# Exploring an antibody interface with YcgZ

The target is YcgZ, a two-component-system connector protein from Erwinia. The site is a mostly helical surface, bordered by loops, that mixes hydrophobic and charged side chains.

Target sequence: MRQDNFDTQTADMSLYFGAHDAAVPSHQETLGEVVMEILKSGMTVNRQSICAKLLSRLADVSEPDLEKHHHELIAMLFGRES

Starting antibody Fv: VH: QVQLQESGPGLVKPSETLSLTCTVSGFSVSKGAWHWVRQAPGKGLEWLGVITGKGLADYNTPFTSRLTISVDTSKNQFSLKLSSVTAADTAVYYCARASRSELAHWGQGTLVTVSS VL: EIVLTQSPDFQSVTPKEKVTITCRASQSVATDLHWYQQKPDQSPKLLIKHASTLASGIPSRFSGSGSGTDFTLTINSLEAEDAATYYCQQTQARPYTFGQGTKLEIK

Modelled complex:
Amino acid sequence: MRQDNFDTQTADMSLYFGAHDAAVPSHQETLGEVVMEILKSGMTVNRQSICAKLLSRLADVSEPDLEKHHHELIAMLFGRES
Amino acid sequence: QVQLQESGPGLVKPSETLSLTCTVSGFSVSKGAWHWVRQAPGKGLEWLGVITGKGLADYNTPFTSRLTISVDTSKNQFSLKLSSVTAADTAVYYCARASRSELAHWGQGTLVTVSS
Amino acid sequence: EIVLTQSPDFQSVTPKEKVTITCRASQSVATDLHWYQQKPDQSPKLLIKHASTLASGIPSRFSGSGSGTDFTLTINSLEAEDAATYYCQQTQARPYTFGQGTKLEIK
């Protein structure tokens, strides 16, 4: 729902320099990066390894919208274990 | 310089709830990831779980039904409650902060004894 | 769950000697392996992060190496103050796990 409004229109406007061109990635984009990182390391991809990578990335995130983004992903994964 | 300090009762009766608080100074608990680790006397280290600054918690599998980790950003604290304790839960309990994934900052630890 | 097996469990060593401790993971942890030192009645202290990076304030006689499943902690010239128990830890996947520990004593 909010992803719709988040939105193609704003992306076009952010083509001007620097103001917000590092818009928050989609959940798919971040999960894809995480899975590729795990695969390139020769390790097993599963909920446990994905969660561990997301927690590690959280330490490097200072921008509030990116912090919220990572928390949303972590929340989806915590709710599906145990 | 981040400092962590565990506090809580050192003696808990069997079947009751063990409750500990970690007070954080020099860094906001609302950021990063915060861990609990324990060590039974003469034994190794056991990871219990983690909580993020936004209150999302994850637990080691044996503890999923008994363990709750929580965060209180207004007091800059995070806490542990372990229910239905037995003598096997006697241990030194440590709180710790992860830098990335490594536990770079540790509290001094507090011994909790479960005994009648 | 990823099991970490340290070797040896115990070692009695002479000051100034080189000490090697190993940690073997049951599956690859890439470089998400860390080493801690714990002296009696003290909290663990981070020695080595991410397999080979020395933590802040740690003497250069400590070094770490390895990736994947086989890791080594080396103390190049043992000092009396290095008598402690050493633990490896993996953070590649939950649950995070520690090795069983290696106790070093001074002869």

Antibody residues are marked HC (heavy chain) or LC (light chain), and unmarked residues belong to the target. Numbering runs sequentially along each chain. All structures and outcomes here come from computation, not measurement.

Each mutant is built on and compared with the current lead, the best design so far, beginning with the starting antibody.

## 1. HC Lys31Pro

HC Lys31, in CDR-H1, forms a salt bridge with target Glu67. What happens when proline takes its place?

Result: The change is predicted to be deleterious and is dropped. The antibody cannot be placed reliably on the target. Proline gives up the charge, but it also restricts the backbone, which may distort the loop.

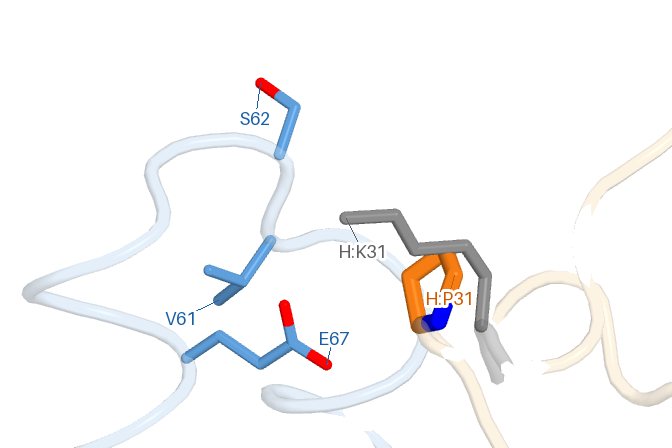
HC Lys31Pro near target Val61, Ser62 and Glu67, with the old side chain gray, the new one orange and target residues blue. Here and below, any dashes link polar atoms that lie close in one sampled model; only those that persist from model to model count as bonds in the text.

## 2. LC Thr91Arg

LC Thr91, in CDR-L3, only grazes target Ala52. How does a long, positive arginine fare here?

Result: Arginine is predicted to be deleterious, so the starting design stays. No dependable model of the complex emerges. There may be too little room for so large a charged group.

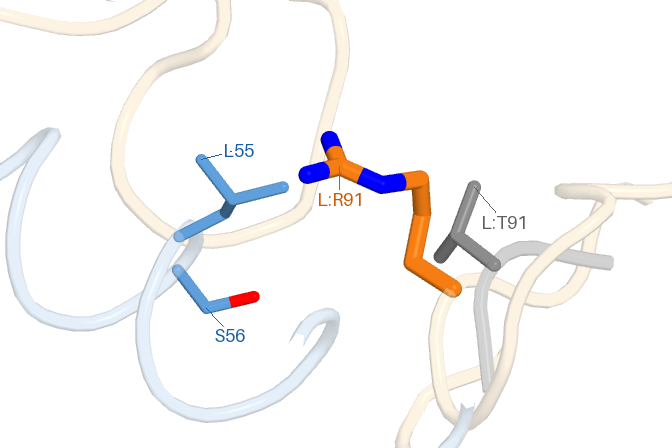
LC Thr91Arg beside target Leu55 and Ser56.

## 3. HC Ala33Val

HC Ala33, in CDR-H1, has no consistent contact with the target. What does the larger, branched valine do?

Result: The change is predicted to be strongly beneficial, and this mutant becomes the current lead. Valine rests against target Leu58 and Ala59. Its extra methyl groups probably fill a gap that alanine leaves open, burying hydrophobic helix surface with a side chain that has little flexibility to lose.

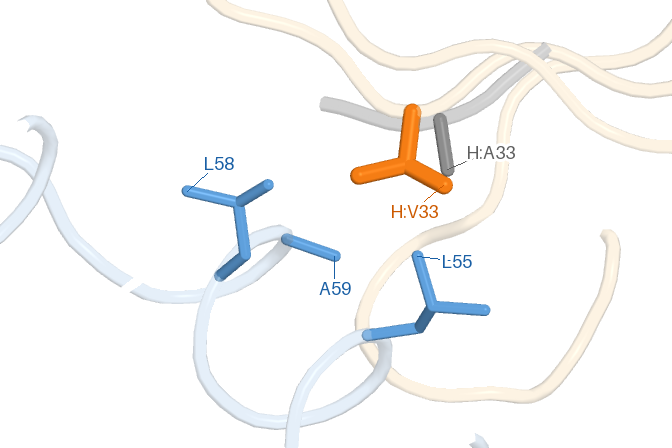
HC Ala33Val with target Leu55, Leu58 and Ala59.

## 4. HC Arg100Gly + LC Val29Met

HC Arg100, in CDR-H3, lies against target Asp60, while LC Val29, in CDR-L1, brushes Met43. What follows from removing the first side chain and lengthening the second?

Result: The pair is predicted to be beneficial, and both changes join the current lead. HC Gly100 hydrogen-bonds to Asp60 through its backbone, while LC Met29 still only brushes Met43. Glycine may let the loop settle closer to the helix, although neither change can be credited alone.

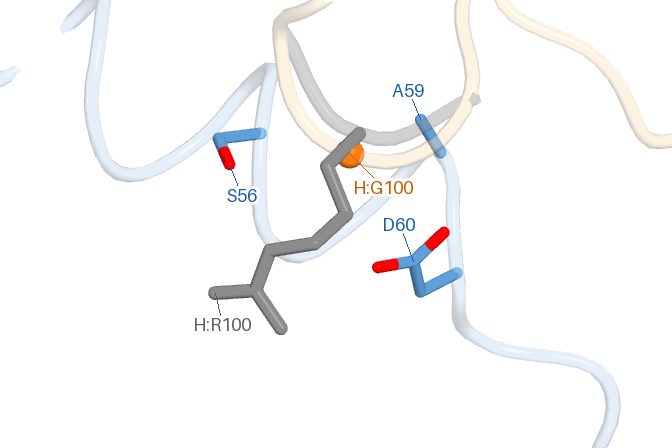
HC Arg100Gly with target Ser56, Ala59 and Asp60.

## 5. HC Leu56Phe + LC Tyr96Phe

HC Leu56, in CDR-H2, covers target His71, Ile74, Ala75 and Phe78, and LC Tyr96, in CDR-L3, meets Ala52. Does phenylalanine at both positions make a difference?

Result: This mutant is predicted to be neutral and is not kept. Both positions retain their partners, with HC Phe56 adding Arg80 and LC Phe96 adding Leu55. LC Arg94 also comes near target Arg47, so repulsion might offset the extra packing.

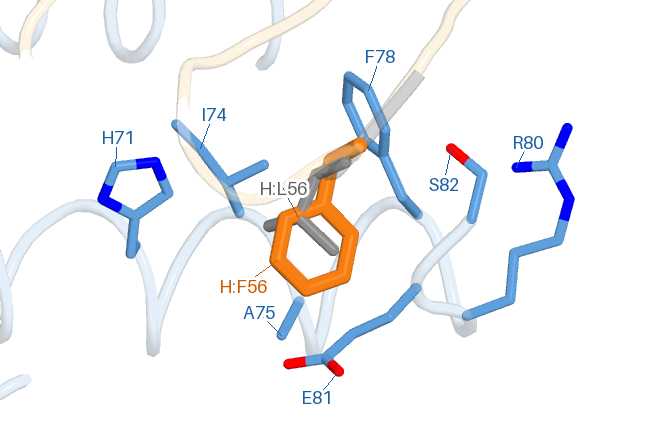
HC Leu56Phe among target His71, Ile74, Ala75, Phe78 and Arg80.

## 6. HC Ser30Thr + HC Gly100Leu

HC Ser30, in CDR-H1, makes glancing contact with target Glu67, and the backbone of HC Gly100 bonds to Asp60. How does the interface respond to more bulk at both?

Result: The combination is predicted to be strongly deleterious and is discarded. Its position on the target is uncertain. A branched, hydrophobic leucine may sit poorly beside the charged Asp60, but the threonine could also contribute.

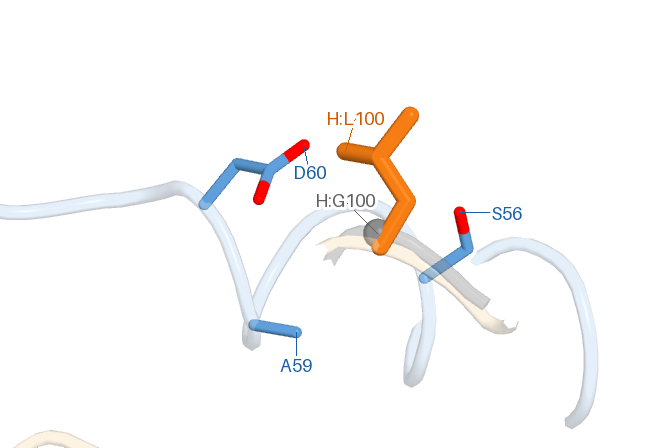
HC Gly100Leu, overlaid on the earlier design's pose, with target Ser56, Ala59 and Asp60.

## 7. HC Lys54Leu + LC Ala93Ser

HC Lys54, in CDR-H2, leans on target His71, while LC Ala93, in CDR-L3, sits against Gln48 and Ser49. What if the first loses its charge and the second gains a hydroxyl?

Result: Together they are predicted to be strongly deleterious, leaving the current lead in place. There is no trustworthy complex to inspect. Losing a positive charge near the acidic Glu67 is a plausible cause, though this mutant cannot separate the two changes.

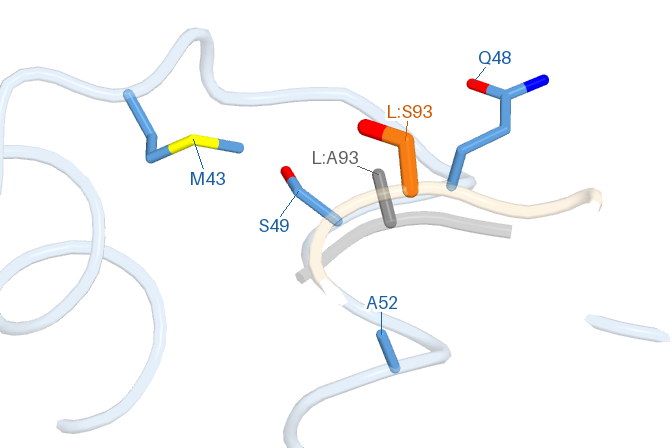
LC Ala93Ser, overlaid on the earlier design's pose, with target Met43, Gln48, Ser49 and Ala52.

## 8. HC Ala104Asp + LC Ala93Arg

HC Ala104, in CDR-H3, makes no lasting target contact, whereas LC Ala93 touches Gln48 and Ser49. What comes of giving each a charge?

Result: A strongly deleterious effect is predicted, and neither change is kept. HC Asp104 still lacks a steady partner. LC Arg93 meets Ser82 instead of Gln48 and Ser49, and LC Ala30 loses its contact with Ser41. Arginine may displace the light chain, or aspartate may disturb CDR-H3 from within.

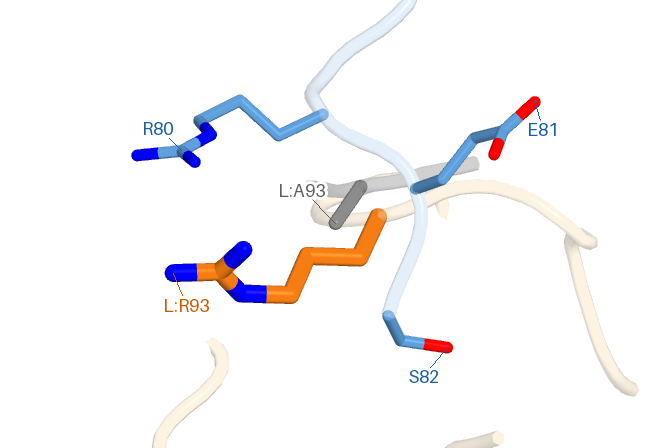
LC Ala93Arg, with the old binder overlaid on the new pose, near target Arg80, Glu81 and Ser82.

## 9. HC Thr52Asn

HC Thr52, in CDR-H2, nestles against target Leu58 and His71 and hydrogen-bonds to the histidine. How does asparagine, another small polar residue, compare?

Result: Asparagine is predicted to be strongly deleterious, so threonine stays. The modelling finds no reliable arrangement of the complex. Threonine offers both a hydroxyl for bonding and a methyl for packing, and a flat amide probably cannot do both jobs in the same space.

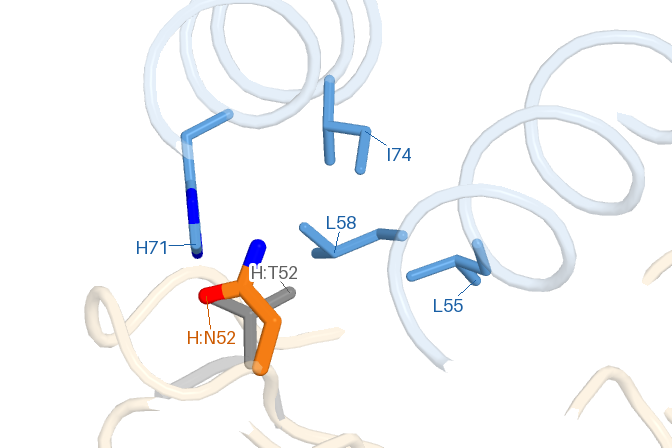
HC Thr52Asn, overlaid on the earlier design's pose, with target Leu55, Leu58, His71 and Ile74.

## 10. LC Asp32Glu

LC Asp32, in CDR-L1, makes a salt bridge with target Lys53. Does it matter if the same charge sits on a longer side chain?

Result: The change is predicted to be neutral and is not adopted. Glutamate only skims Lys53, but LC Ile2 and LC Gln27 now contact Met43, and LC Ser28 hydrogen-bonds to the backbone of Ser41. These gains may balance the lost salt bridge.

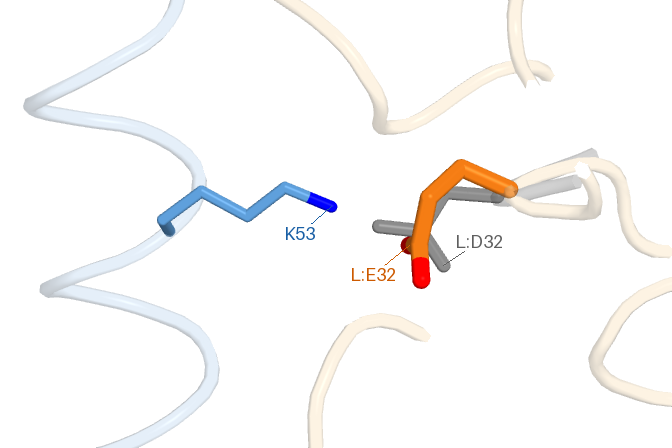
LC Asp32Glu beside target Lys53.

## 11. HC Gly100Ser

HC Gly100 reaches target Asp60 through its backbone. What is the effect of adding a small polar side chain?

Result: Serine is predicted to be neutral, and glycine remains. The backbone hydrogen bond survives, while LC Met29 settles onto Met43 and LC Arg94 loses contact with Cys51. Because the bond needs no particular side chain, either small residue can apparently supply it.

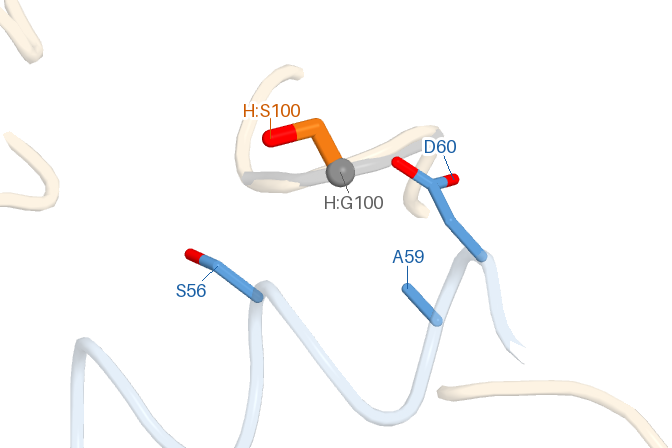
HC Gly100Ser with target Ser56, Ala59 and Asp60.

## 12. HC Lys54Arg

HC Lys54 lies along target His71. What does arginine, with its broader positive group, do here?

Result: The prediction is neutral, so the current lead keeps lysine. Arginine retains His71, adds contact with Lys68 and forms a salt bridge with Glu67, while LC Met29 closes on Met43. The new bridge may earn little because both charges must shed water to form it.

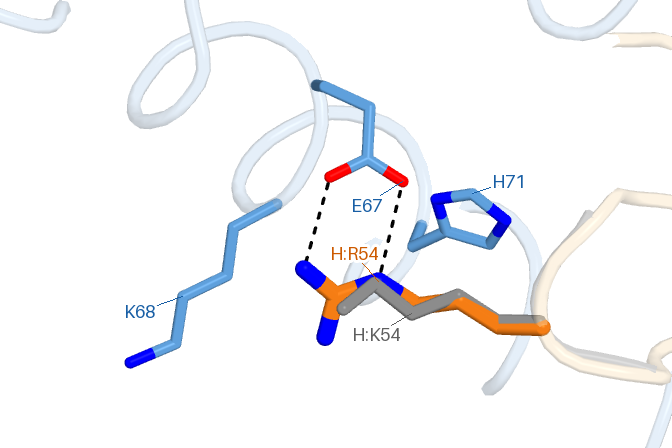
HC Lys54Arg with target Glu67, Lys68 and His71.

## 13. LC Arg94Leu

LC Arg94, in CDR-L3, shares a backbone-to-backbone hydrogen bond with target Gln48 and rests against Gln48 and Cys51. What happens with a shorter, uncharged leucine?

Result: Leucine is predicted to be beneficial and enters the current lead. It preserves both interactions with Gln48 and trades Cys51 for Leu55. Elsewhere, LC Met29 gains packing with Met43 and LC Tyr96 loses Ala52. Leucine probably suits the hydrophobic Leu55 better, and it may also relieve repulsion from target Arg47.

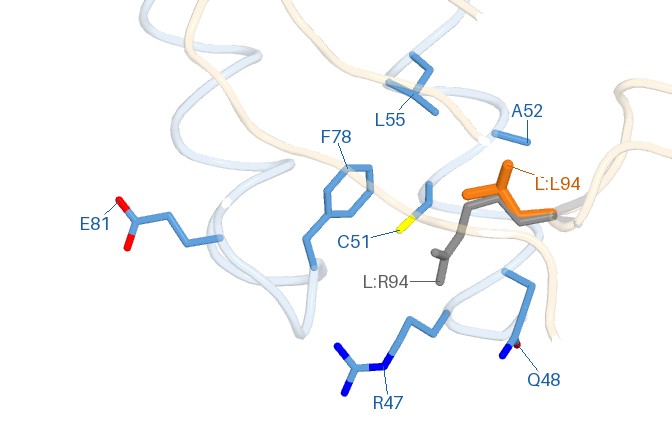
LC Arg94Leu among target Arg47, Gln48, Cys51, Ala52 and Leu55.

## 14. LC Ala93Ser

LC Ala93 still touches target Gln48 and Ser49. How does serine behave when it is the only change?

Result: On its own, serine is predicted to be neutral, and it is not carried forward. It keeps Ser49 but loses Gln48, and LC Ile2 picks up Met43. This points to HC Lys54Leu as the likelier problem in mutant 7, although the current lead has changed since then.

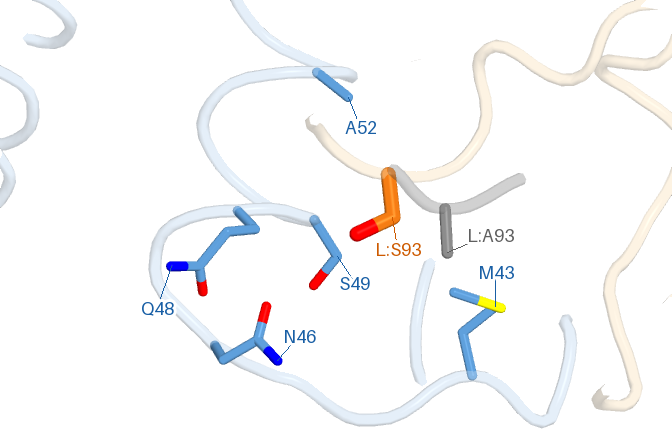
LC Ala93Ser with target Met43, Asn46, Gln48, Ser49 and Ala52.

## 15. HC Leu56Tyr

HC Leu56 spans target His71, Ile74, Ala75 and Phe78. What does an aromatic ring bearing a hydroxyl do on this patch?

Result: The exchange is predicted to be neutral, and leucine stays. Tyrosine meets the same residues, while HC Thr52 gains Ile74 and LC Ile2 gains Met43. As with phenylalanine, the patch seems to accept a ring without rewarding it, perhaps because leucine already covers the useful surface.

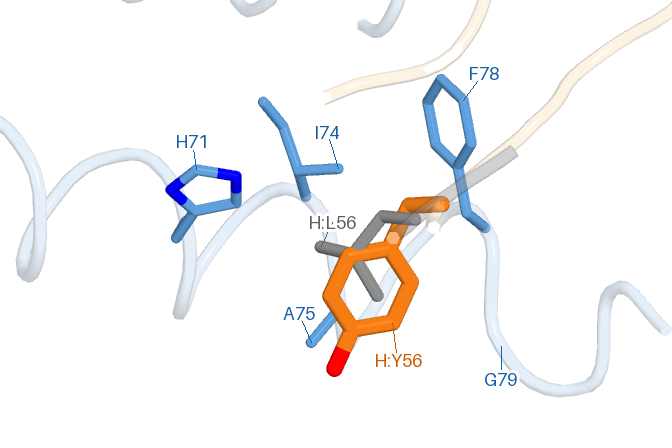
HC Leu56Tyr with target His71, Ile74, Ala75 and Phe78.

## 16. HC Lys31Ser

HC Lys31 pairs its charge with target Glu67. How does the design fare with a short, uncharged serine?

Result: A neutral effect is predicted, and the current lead is unchanged. Serine hardly reaches Glu67, and LC Ile2 gains contact with Met43. The salt bridge thus looks dispensable, which suggests that proline's cost in mutant 1 comes from its effect on the backbone.

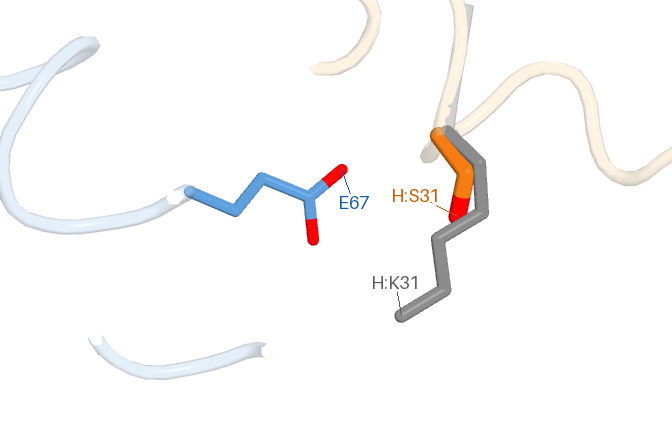
HC Lys31Ser beside target Glu67.

## 17. LC Ala93Gln

LC Ala93 meets target Gln48 and Ser49 with just a methyl for a side chain. What if it becomes the longer, polar glutamine?

Result: Glutamine is predicted to be neutral, so alanine is retained. Both contacts persist. Since a longer side chain fits here, size alone is unlikely to explain mutant 8, where arginine's charge or the accompanying aspartate may matter more.

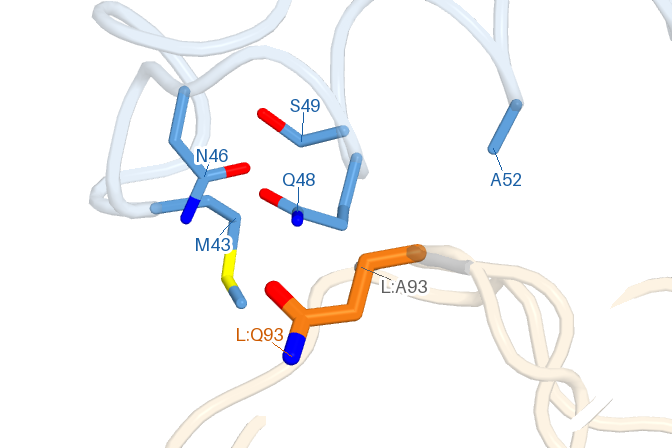
LC Ala93Gln with target Met43, Asn46, Gln48, Ser49 and Ala52.

## 18. HC Thr52Gln + HC Ser101Leu

HC Thr52 contacts target Leu58 and hydrogen-bonds to His71, while HC Ser101, in CDR-H3, lightly touches Ser56. What follows when both grow?

Result: The pair is predicted to be deleterious and is set aside. The antibody sits differently on the target. HC Gln52 hydrogen-bonds to His71, including its backbone, and lies against His71, Ala75 and Phe78, but loses Leu58. HC Leu101 meets Arg47 and Cys51. Either change could drive the shift, and the new contacts apparently do not make up for the earlier fit.

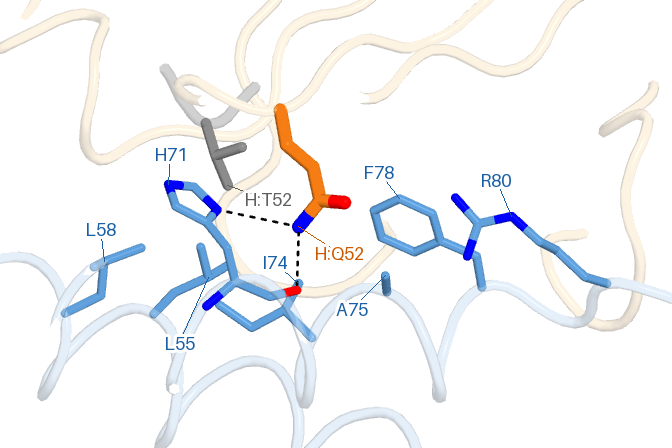
HC Thr52Gln among target Leu58, His71, Ala75 and Phe78.

## What YcgZ wants from a binder

The best design overall is mutant 13, which carries HC Ala33Val + HC Arg100Gly + LC Val29Met + LC Arg94Leu. Its interface is modelled with confidence and is predicted to be far better than that of the starting antibody.

Final sequence: VH: QVQLQESGPGLVKPSETLSLTCTVSGFSVSKGVWHWVRQAPGKGLEWLGVITGKGLADYNTPFTSRLTISVDTSKNQFSLKLSSVTAADTAVYYCARASGSELAHWGQGTLVTVSS VL: EIVLTQSPDFQSVTPKEKVTITCRASQSMATDLHWYQQKPDQSPKLLIKHASTLASGIPSRFSGSGSGTDFTLTINSLEAEDAATYYCQQTQALPYTFGQGTKLEIK

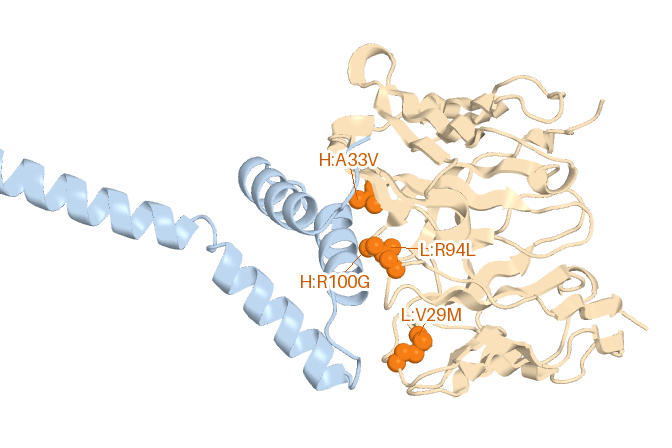
The whole final complex, with the target pale blue, the binder pale orange and side chains that differ from the start as orange spheres.

The predictions favor moderately sized hydrophobic side chains against the target helix bearing Leu55, Leu58 and Ala59. HC Val33 is the clearest case, followed by LC Leu94, which shares Leu55 with HC Val50. On the patch around Ile74, Ala75 and Phe78, HC Leu56 suffices, and aromatic rings bring no evident gain.

Among polar contacts, the predictions favor HC Thr52 against His71, lysine or arginine at HC position 54, and glycine or serine at HC position 100, whose backbone bonds to Asp60. LC Met29 lies on Met43, though its own contribution is untested. The salt bridges from HC Lys31 to Glu67 and from LC Asp32 to Lys53 appear replaceable, and LC position 93 accepts alanine, serine or glutamine.

The predictions argue against proline at HC position 31, asparagine at HC position 52 and arginine at LC position 91. Glutamine at HC position 52, leucine at HC position 54 or 100, and arginine at LC position 93 are also suspect, although each is tested only alongside another change that may share the blame.